The target is Cupin.

Target sequence: MSDAGPQLRWRDFLMPYTSTPVRLAQVRRDAVSGAVTALVRFPPGWSRDVPVVYAADEQFVLLSGELHMNGTVHRPGVRVTVPGGTARSASSTPCGAVALAWFSSDPNAVRPAGY

Starting antibody Fv, numbered sequentially along each chain: VH: EVQLQESGPSLVKPSQTLSLTCSVTGDDFIDNPWSWIRKFPGNKLEYMGYIDNEENTDYHPSLKSRISITRDTSKNQYYLQLNSVTTEDTATYYCASDDLDVWGAGTTVTVSS VL: DIVLTQSPATLSVTPGDSVSLSCRASQSVNRNLHWYQQKSHESPRLLIKYASTRESGIPSRFSGSGSGTDFTLSINSVETEDFGMYFCQQYTFFYVTFGGGTKLEIK

Structure prediction before any mutation:
């Protein structure tokens, strides 16, 4: 049997305030804090058009593709930190992307920006 | 097209081990993760756990001490073993795809003396 | 664990009635909430995914709404084949859980 590399449980997951699922593979989860490390595969054309605020701090690095967020085109190899409570403007990825992301707490704790 | 069929005993005595088989046929059965779910009398559904293509498992916390999910890829079969059963384990048992879109027909198991 | 509470437990209706089934989550699941139908002697059938997206082949009389913690499955003009159990189900970063179900039965 050839080595197929690390096997991950990929599943469809709808990120908050979006309409197109991503493919998500959970790498780690802390049951107490809700902190999560995950791989996220964004399909081409994915977007979130509603600005949002996560309670958690996030760090991510792109492994492939590009992600447009907060007026920046993020590219592979650079760690990005987004502090909890920071507004995120519209996000998109015309060509698709794969990211490794860490959230300091439950990433379902998210609300629309403003107010 | 993927098809799932559960098989095993319909009657198991308390304190014994319940053993069920899920047979998978169709296009993409070898490398997919599969789940076990049960439906109790009164129609309550409980997700029991899964096994993936690397044989990693994740089990419902209430079942962790008694449950084992395994597979045999040469036979395209997935197995549920539940130890030390009681009458409260009487249920219809299903295997399903990990996204819970494709379900087997289910097999009813009664735990009774 | 995320607890899903469905209400009512039983709905008795006449074919042609329109109904709404409720599912409430103990904490936000955003839109990662799905609806299943299970008729007598059948396995569960996925109706609605992501709160409101109807599966291919599901009649348009079924619709879903909601986000966060409060969700509704609506059946417009119930048909005789619609009687059975309806379950909500969530899948987020935590364990999969199901609601307790609503039985739709003929009056």
């Amino acid at each position: 049997m050839s080595d197929a590399g690390p096997q991950l449980r990929w599943r469809d997951f709808l990120m908050p305030y979006t309409s197109t699922p991503v493919r998500l593979a959970q790498v780690r989860r802390d049951a107490v804090s809700g902190a999560v490390t995950a791989l996220v595969r964004f399909p081409p054309g994915w977007s979130r058009d509603v600005p949002v605020v996560y309670a958690a701090d996030e760090q991510f690095v792109l492994l492939s593709g590009e992600l447009h967020m907060n007026g920046t085109v993020h590219r592979p190899g650079v760690r990005v930190t987004v502090p909890g409570g920071t507004a995120r403007s519209a996000s998109s990825t015309p060509c698709g992307a794969v990211a490794l992301a860490w959230f300091s707490s439950d990433p379902n704790a998210v609300r629309p920006a403003g107010y | 097209e993927v098809q799932l069929q559960e098989s095993g005993p319909s009657l198991v005595k308390p304190s014994q081990t319940l053993s069920l088989t899920c047979s998978v046929t169709g296009d993409d059965f070898i490398d997919n993760p599969w789940s076990w779910i049960r439906k109790f009398p009164g129609n309550k559904l409980e997700y029991m756990g899964y096994i993936d293509n690397e044989e990693n498992t994740d089990y419902h916390p209430s079942l962790k001490s008694r449950i084992s999910i395994t597979r045999d890829t040469s036979k395209n079969q997935y197995y549920l073993q539940l130890n030390s059963v009681t009458t409260e384990d009487t249920a219809t048992y299903y295997c399903a795809s990990d996204d819970l879109d494709v379900w087997g027909a289910g097999t009813t198991v009664t735990v009774s003396s | 664990d995320i607890v899903l509470t469905q209400s009512p437990a039983t709905l008795s209706v006449t074919p042609g009635d329109s109904v709404s089934l409720s599912c409430r989550a103990s904490q936000s699941v955003n839109r990662n909430l799905h609806w299943y139908q299970q008729k007598s002697h059948e396995s569960p059938r996925l109706l609605i995914k992501y709160a409101s997206t109807r599966e291919s082949g599901i009649p348009s009389r079924f619709s879903g709404s909601g986000s966060g913690t409060d969700f509704t499955l609506s059946i417009n003009s119930v048909e005789t084949e619609d009687f059975g159990m309806y379950f909500c189900q969530q899948y987020t970063f935590f364990y999969v859980t199901f609601g307790g179900g609503t039985k739709l039965e003929i009056k």

All structures and binding effects described here are computed predictions, and none has been measured.

## Round 1: L:Asn32Gln

The substitution L:Asn32Gln, in CDR-L1, is predicted to hurt binding. (H: and L: mark the antibody's heavy and light chains, and residues without a prefix belong to the target.) The original asparagine rests against Phe13 and hydrogen-bonds to the backbone of Leu14. Glutamine offers the same amide on a longer arm, which may overshoot that backbone, but the variant cannot be placed reliably enough to tell.

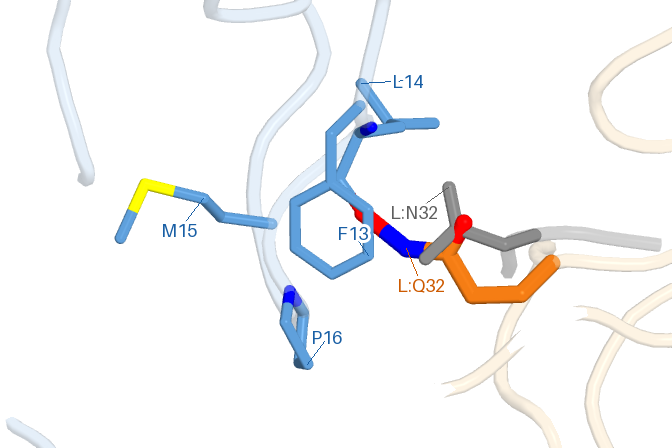
L:Asn32Gln near Phe13, Leu14, Met15 and Pro16, with the old side chain in gray, the new one in orange and target residues in blue. Dashes in these pictures mark polar contacts in a single prediction; the discussion ignores those that don't recur across predictions.

## Round 2: H:Asp98Leu

With H:Asp98Leu in CDR-H3, predicted binding is down from the starting design, still the best so far. The aspartate forms a salt bridge with Arg9, whereas the uncharged leucine finds no lasting partner. The antibody also shifts, and L:Phe94 loses touch with Asp106. Giving up the charge pair is the likely cost.

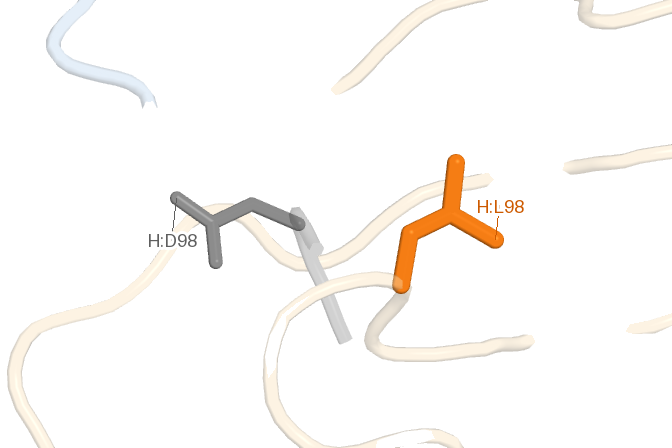
H:Asp98Leu, with the old binder laid onto the new pose and no target residue near enough to draw.

## Round 3: L:Tyr50Val

Once L:Tyr50Val is made in CDR-L2, binding is expected to fall sharply. The tyrosine lies against Leu14 and Pro21, nonpolar loop residues that suit the face of an aromatic ring. The variant has no dependable modelled pose, but valine is probably too short to cover them.

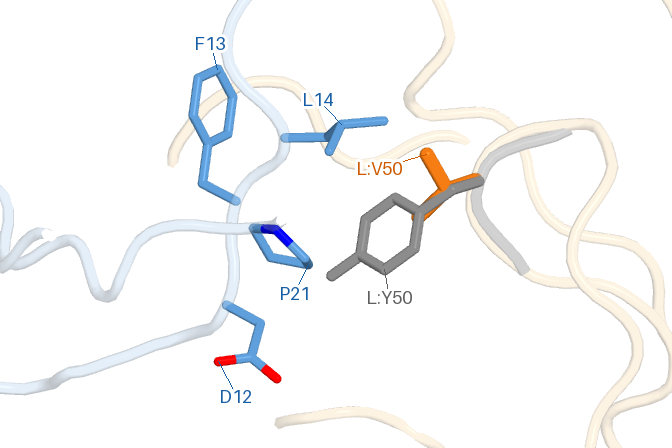
L:Tyr50Val, laid onto the earlier design's pose, near Asp12, Phe13, Leu14 and Pro21.

## Round 4: L:Phe93Ser

If L:Phe93Ser is introduced into CDR-L3, binding is predicted to weaken greatly. The phenylalanine sits among Phe13, Leu24, Val36 and Pro107, a hydrophobic patch built from both strands and loops. A small, polar serine would presumably leave that patch uncovered, although its position cannot be modelled with confidence.

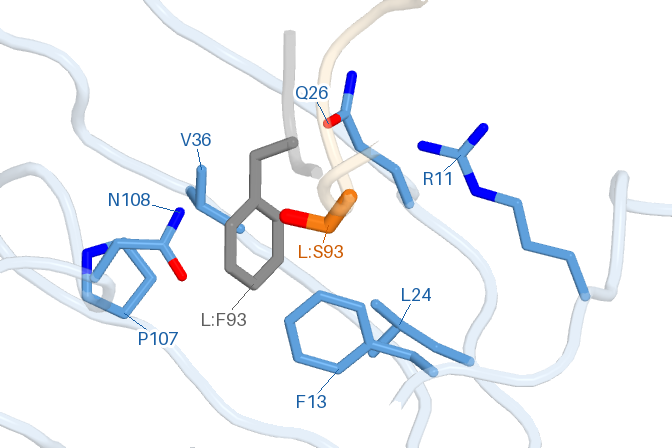
L:Phe93Ser with surrounding target residues, including Phe13, Leu24, Val36 and Pro107.

## Round 5: L:Phe94Asp

Predicted binding by the L:Phe94Asp variant far surpasses that of the starting design. This CDR-L3 phenylalanine leans on Arg29 and Asp106, both charged. Aspartate instead forms a salt bridge with Arg29 and hydrogen-bonds to Gln26 through both side chain and backbone, which looks like a better match for this polar surface.

The antibody also settles into a new position. H:Asn56 meets Gln7, H:Asp58 pairs with Arg9 and the L:Ser28 backbone bonds to Asn108, while L:Phe93 leaves Leu24. The gain may therefore be spread across the interface. L:Phe94Asp is carried forward.

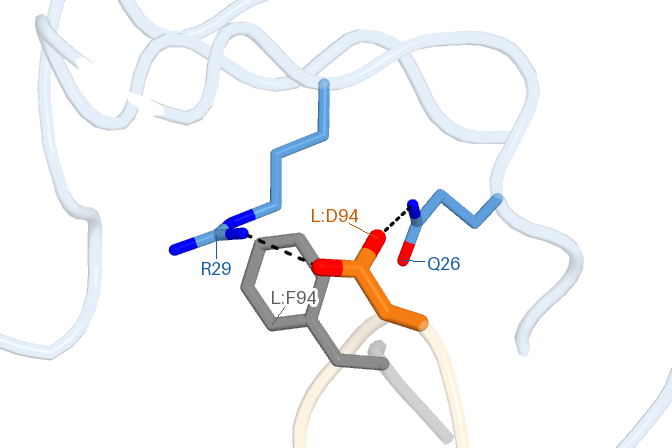
L:Phe94Asp beside Gln26 and Arg29, with the old binder laid onto the new pose.

## Round 6: H:Asp52Asn

Compared with the best design so far, the binder carrying H:Asp52Asn shows essentially no change in predicted affinity. This CDR-H2 residue only grazes Leu8 in either form, so its charge seems to matter little. Elsewhere L:Asn30 picks up contact with Asn108, to no evident benefit. The substitution is not kept.

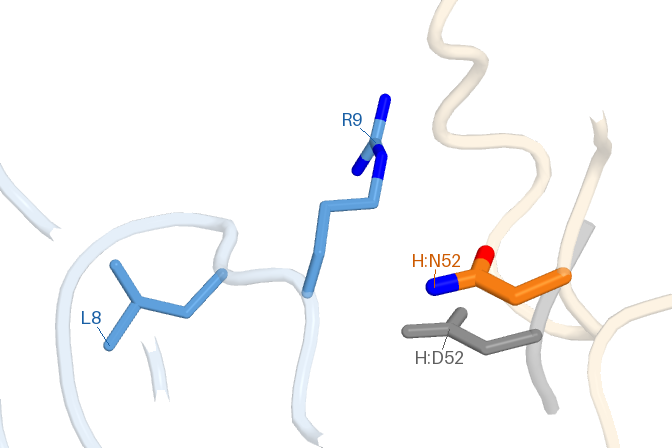
H:Asp52Asn near Leu8 and Arg9.

## Round 7: H:Thr57His and L:Tyr91Trp

Together, H:Thr57His in CDR-H2 and L:Tyr91Trp in CDR-L3 seem not to matter for predicted binding. At H:57, a faint contact with Gln7 becomes a backbone hydrogen bond. At L:91, tryptophan keeps the tyrosine's contact with Arg9 and Arg11 and its backbone bond to Arg11, but drops the hydrogen bond to Arg9.

L:Asn30 gains hydrogen bonds to Asn108, while H:Asp58 loses its salt bridge with Arg9. Gains and losses may cancel, and the substitutions cannot be judged separately. Neither is kept.

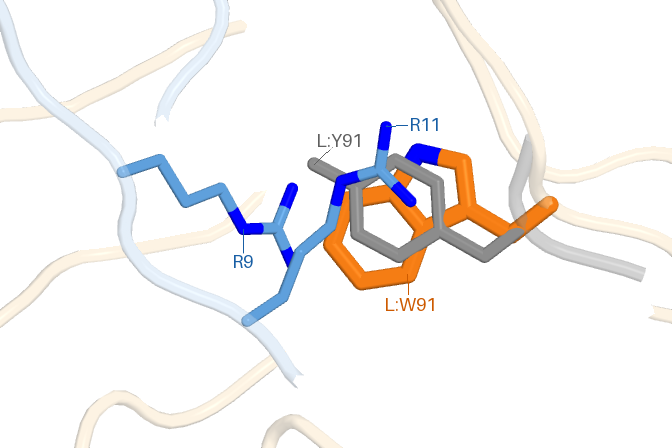
L:Tyr91Trp beside Arg9 and Arg11.

## Round 8: L:Tyr91Ala

L:Tyr91Ala sends predicted binding far below the best design so far. Where tyrosine lies along Arg9 and Arg11 and hydrogen-bonds to both, alanine merely brushes Arg11 and Phe13. L:Asp94 also loses its bonds to Gln26, and L:Phe93 trades Arg29 for Leu24. Aromatic rings stack well against arginines, and this one may also brace the rest of the loop.

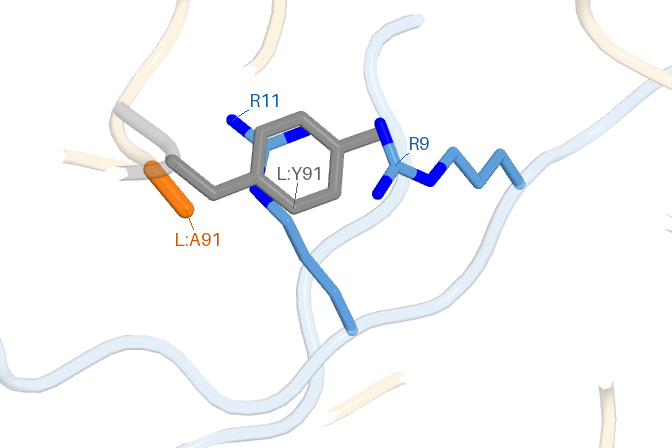
L:Tyr91Ala beside Arg9 and Arg11.

## Round 9: L:Tyr91Phe

With L:Tyr91Phe in place, binding is expected to decrease. The ring still lies against Arg9 and Arg11, but the hydrogen bond to Arg9 and the backbone bond to Arg11 disappear. L:Phe93 and L:Asp94 also lose contacts with Gln26, despite gains for L:Asn30 at Asn108 and L:Thr92 at Phe13.

The loss is smaller than with alanine, suggesting that the ring does much of the work. The tryptophan variant also lacked the hydroxyl yet held level, perhaps because it kept the backbone bond or was helped by its second substitution.

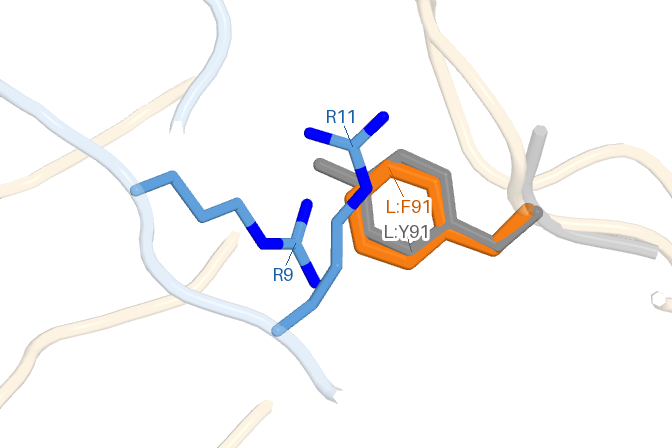
L:Tyr91Phe beside Arg9 and Arg11.

## Round 10: L:Phe93Val

If L:Phe93Val is introduced, modelled binding weakens greatly. In the best design so far, phenylalanine reaches Phe13, Gln26, Arg29, Val36 and Pro107. Valine rests only on Pro107 and adds a backbone bond to Gln26. L:Asp94 lets go of Gln26 and L:Arg31 of Leu14, although L:Asn30 bonds to Asn108. Being hydrophobic is apparently not enough here without the size to span the patch.

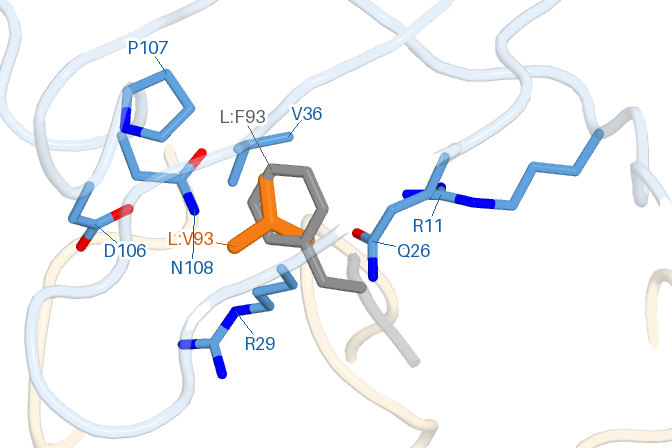
L:Phe93Val with nearby target residues, including Gln26, Arg29, Val36 and Pro107.

## Round 11: L:Asn30Phe

Predicted binding by the L:Asn30Phe variant trails far behind the best design so far. This CDR-L1 asparagine touches Pro16, and phenylalanine extends the contact to Tyr17, Asn108 and Val110. However, the antibody moves: L:Tyr91 loses its contact with Arg9 and its backbone bond to Arg11, and L:Phe93 exchanges Gln26 for Leu24. The bulky ring seems to win its local contacts by displacing more valuable ones.

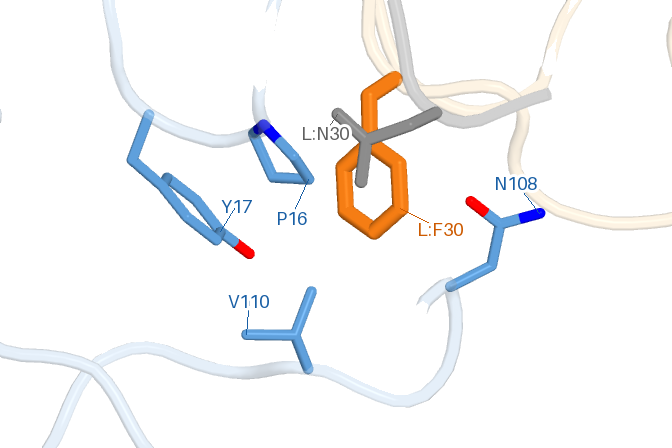
L:Asn30Phe among Pro16, Tyr17, Asn108 and Val110.

## Round 12: L:Phe93Glu

Compared with the best design so far, the binder carrying L:Phe93Glu shows a large loss of predicted affinity. No trustworthy pose emerges. Arg29 is nearby, but the ring being replaced also covers Phe13, Val36 and Pro107, where burying a carboxylate would probably be costly. The charge that suits L:94 appears unwelcome just next door.

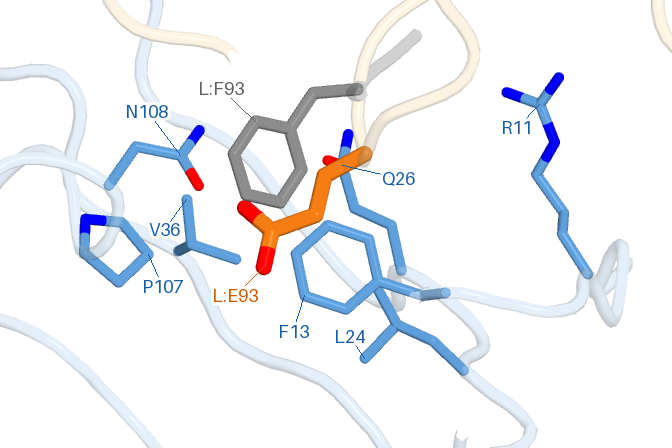
L:Phe93Glu with surrounding target residues, including Phe13, Gln26, Val36 and Pro107.

## Round 13: H:Asn56Leu and L:Asn32Ile

The pair H:Asn56Leu and L:Asn32Ile is predicted to hurt binding badly. H:Asn56, in CDR-H2, touches Gln7, while L:Asn32 nestles against Phe13 and Leu14 and bonds to the Leu14 backbone. Neither replacement side chain can form hydrogen bonds. The complex cannot be modelled reliably, and the loss cannot be assigned to either substitution, though it is consistent with the glutamine result at L:32.

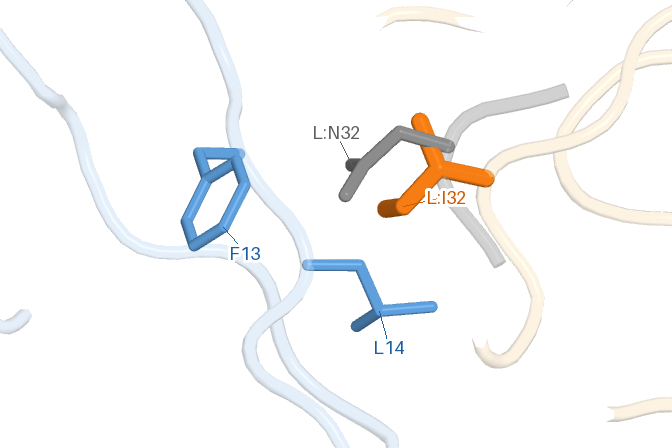
L:Asn32Ile beside Phe13 and Leu14.

## Round 14: H:Thr57Ser and L:Thr92Ser

With H:Thr57Ser and L:Thr92Ser, predicted binding is up on the best design so far. Each removes a methyl group and keeps a hydroxyl. H:57 goes from grazing Gln7 to having no persistent contact. L:92, in CDR-L3, keeps its backbone bond to Arg11 and adds a hydrogen bond to Asn108.

L:Phe93 gains contact with Asn108 and a backbone bond to Gln26, as L:Asp94 gives up its bonds to Gln26. The new bond from L:Ser92 is a plausible contributor, but neither substitution is tried alone. Both are carried forward.

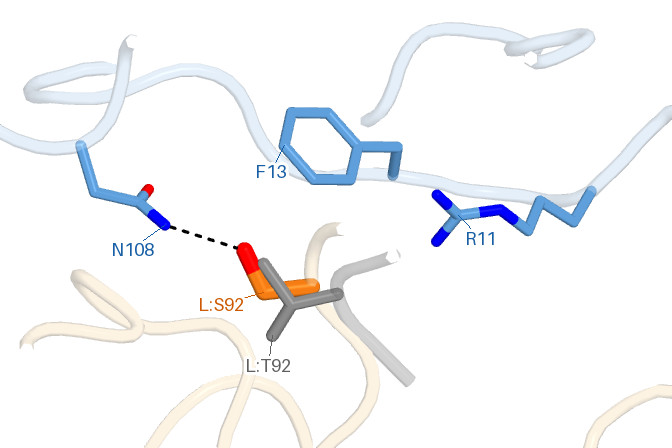
L:Thr92Ser near Arg11, Phe13 and Asn108.

## Round 15: L:Asn30Leu

Once L:Asn30Leu is added, binding is expected to decrease. In the best design so far, the asparagine touches Pro16 and hydrogen-bonds to the side chain and backbone of Asn108. Leucine contacts Pro16, Asn108 and Val110 but cannot make those bonds, and L:Phe93 slips away from Gln26. As with phenylalanine at L:30, extra nonpolar contact seems a poor exchange for a small polar side chain.

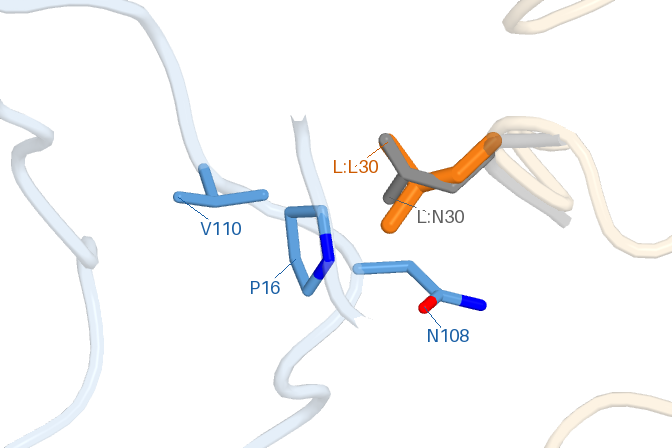
L:Asn30Leu among Pro16, Asn108 and Val110.

## Round 16: L:Phe93Trp

If L:Phe93Trp is introduced, binding is predicted to improve. Tryptophan retains Phe13, Gln26, Arg29, Val36 and Pro107 and also reaches Leu24 and Ala38, while giving up the Asn108 contact and the backbone bond to Gln26. Its neighbor L:Asp94 regains its bonds to Gln26 and sits against Arg29.

The larger ring probably fills the hydrophobic patch more completely, which fits the losses with serine, valine and glutamate. L:Phe93Trp is carried forward.

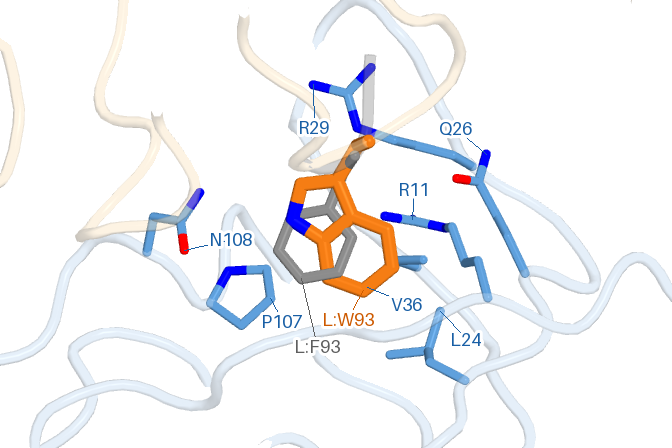
L:Phe93Trp with nearby target residues, including Leu24, Gln26, Arg29, Val36 and Pro107.

## Round 17: L:Tyr91Gly

Computed binding by the L:Tyr91Gly variant falls far short of the best design so far. The tyrosine now lies against Arg11 and bonds to it through side chain and backbone, whereas glycine hardly reaches Arg11 or Phe13. The antibody shifts, H:Asn56 leaves Gln7, and L:Trp93 swaps Gln26 and Arg29 for Phe103. As with alanine, removing the ring seems to unsettle the wider interface.

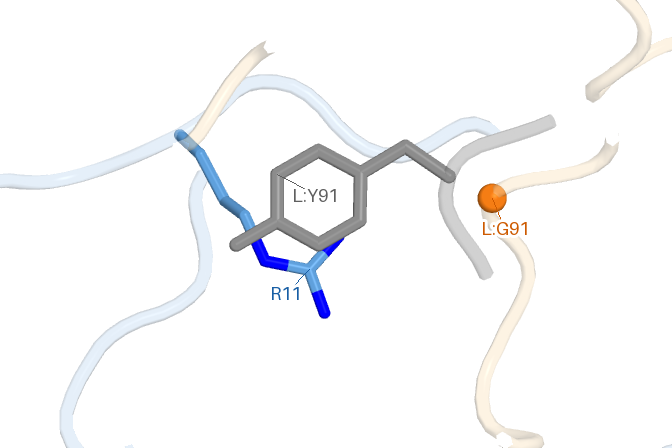
L:Tyr91Gly beside Arg11.

## Round 18: L:Val29His

Compared with the best design so far, the binder carrying L:Val29His shows a steep drop in predicted affinity. This CDR-L1 valine only skims Asn108, and histidine makes no stable contact, so direct contacts explain little. The pose changes, breaking the backbone bonds from L:Ser28 to Asn108 and from L:Tyr91 to Arg11, and separating H:Asn56 from Gln7. The valine may support the loop's shape from within.

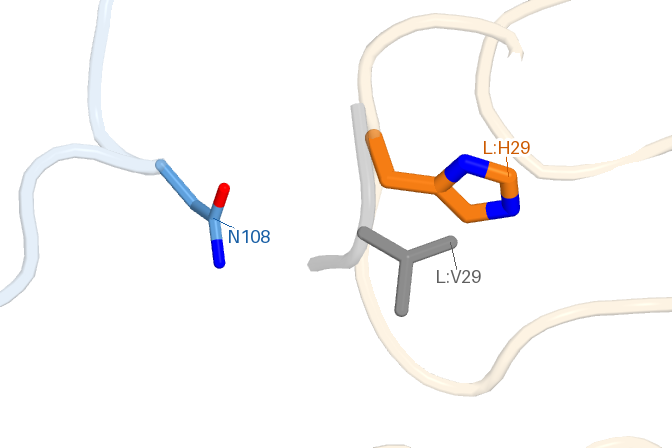
L:Val29His near Asn108.

## What this target wants

The best design overall comes from round 16 and carries H:Thr57Ser, L:Thr92Ser, L:Phe93Trp and L:Phe94Asp. It is predicted to bind far better than the start, with a confidently modelled interface.

Final design: VH: EVQLQESGPSLVKPSQTLSLTCSVTGDDFIDNPWSWIRKFPGNKLEYMGYIDNEENSDYHPSLKSRISITRDTSKNQYYLQLNSVTTEDTATYYCASDDLDVWGAGTTVTVSS VL: DIVLTQSPATLSVTPGDSVSLSCRASQSVNRNLHWYQQKSHESPRLLIKYASTRESGIPSRFSGSGSGTDFTLSINSVETEDFGMYFCQQYSWDYVTFGGGTKLEIK

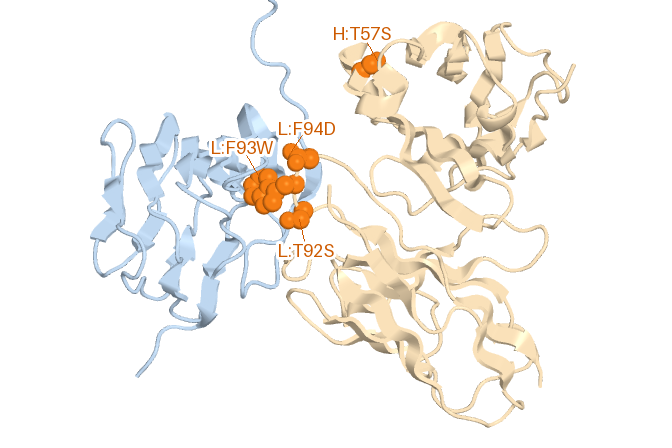
The whole final complex, with the target in pale blue, the binder in pale orange and side chains that differ from the start as orange spheres.

The predictions favor an interface centered on CDR-L3. L:93 calls for a large aromatic, with tryptophan the best tried, over Phe13, Leu24, Val36, Ala38 and Pro107. L:94 does well with aspartate facing Gln26 and Arg29. L:91 needs an aromatic against Arg11, with tyrosine the best-supported choice. Serine at L:92 bonds to Arg11 and Asn108, though its predicted benefit is seen only alongside H:Ser57.

Around that core, the predictions favor keeping L:Tyr50 over Leu14 and Pro21, L:Asn32 at the Leu14 backbone, L:Asn30 beside Pro16 and the compact L:Val29. The heavy chain plays a smaller part, at Gln7 and Arg9. H:Asp98 is preferred to leucine in the starting pose, although its salt bridge is not among the final contacts.

The changes to avoid, by these predictions, are shrinking the aromatics at L:50, L:91 and L:93, putting an acid into the hydrophobic patch, and adding bulk or nonpolar side chains at the CDR-L1 positions tried. Extra contact at one position seems to help only when the rest of the interface can stay in place.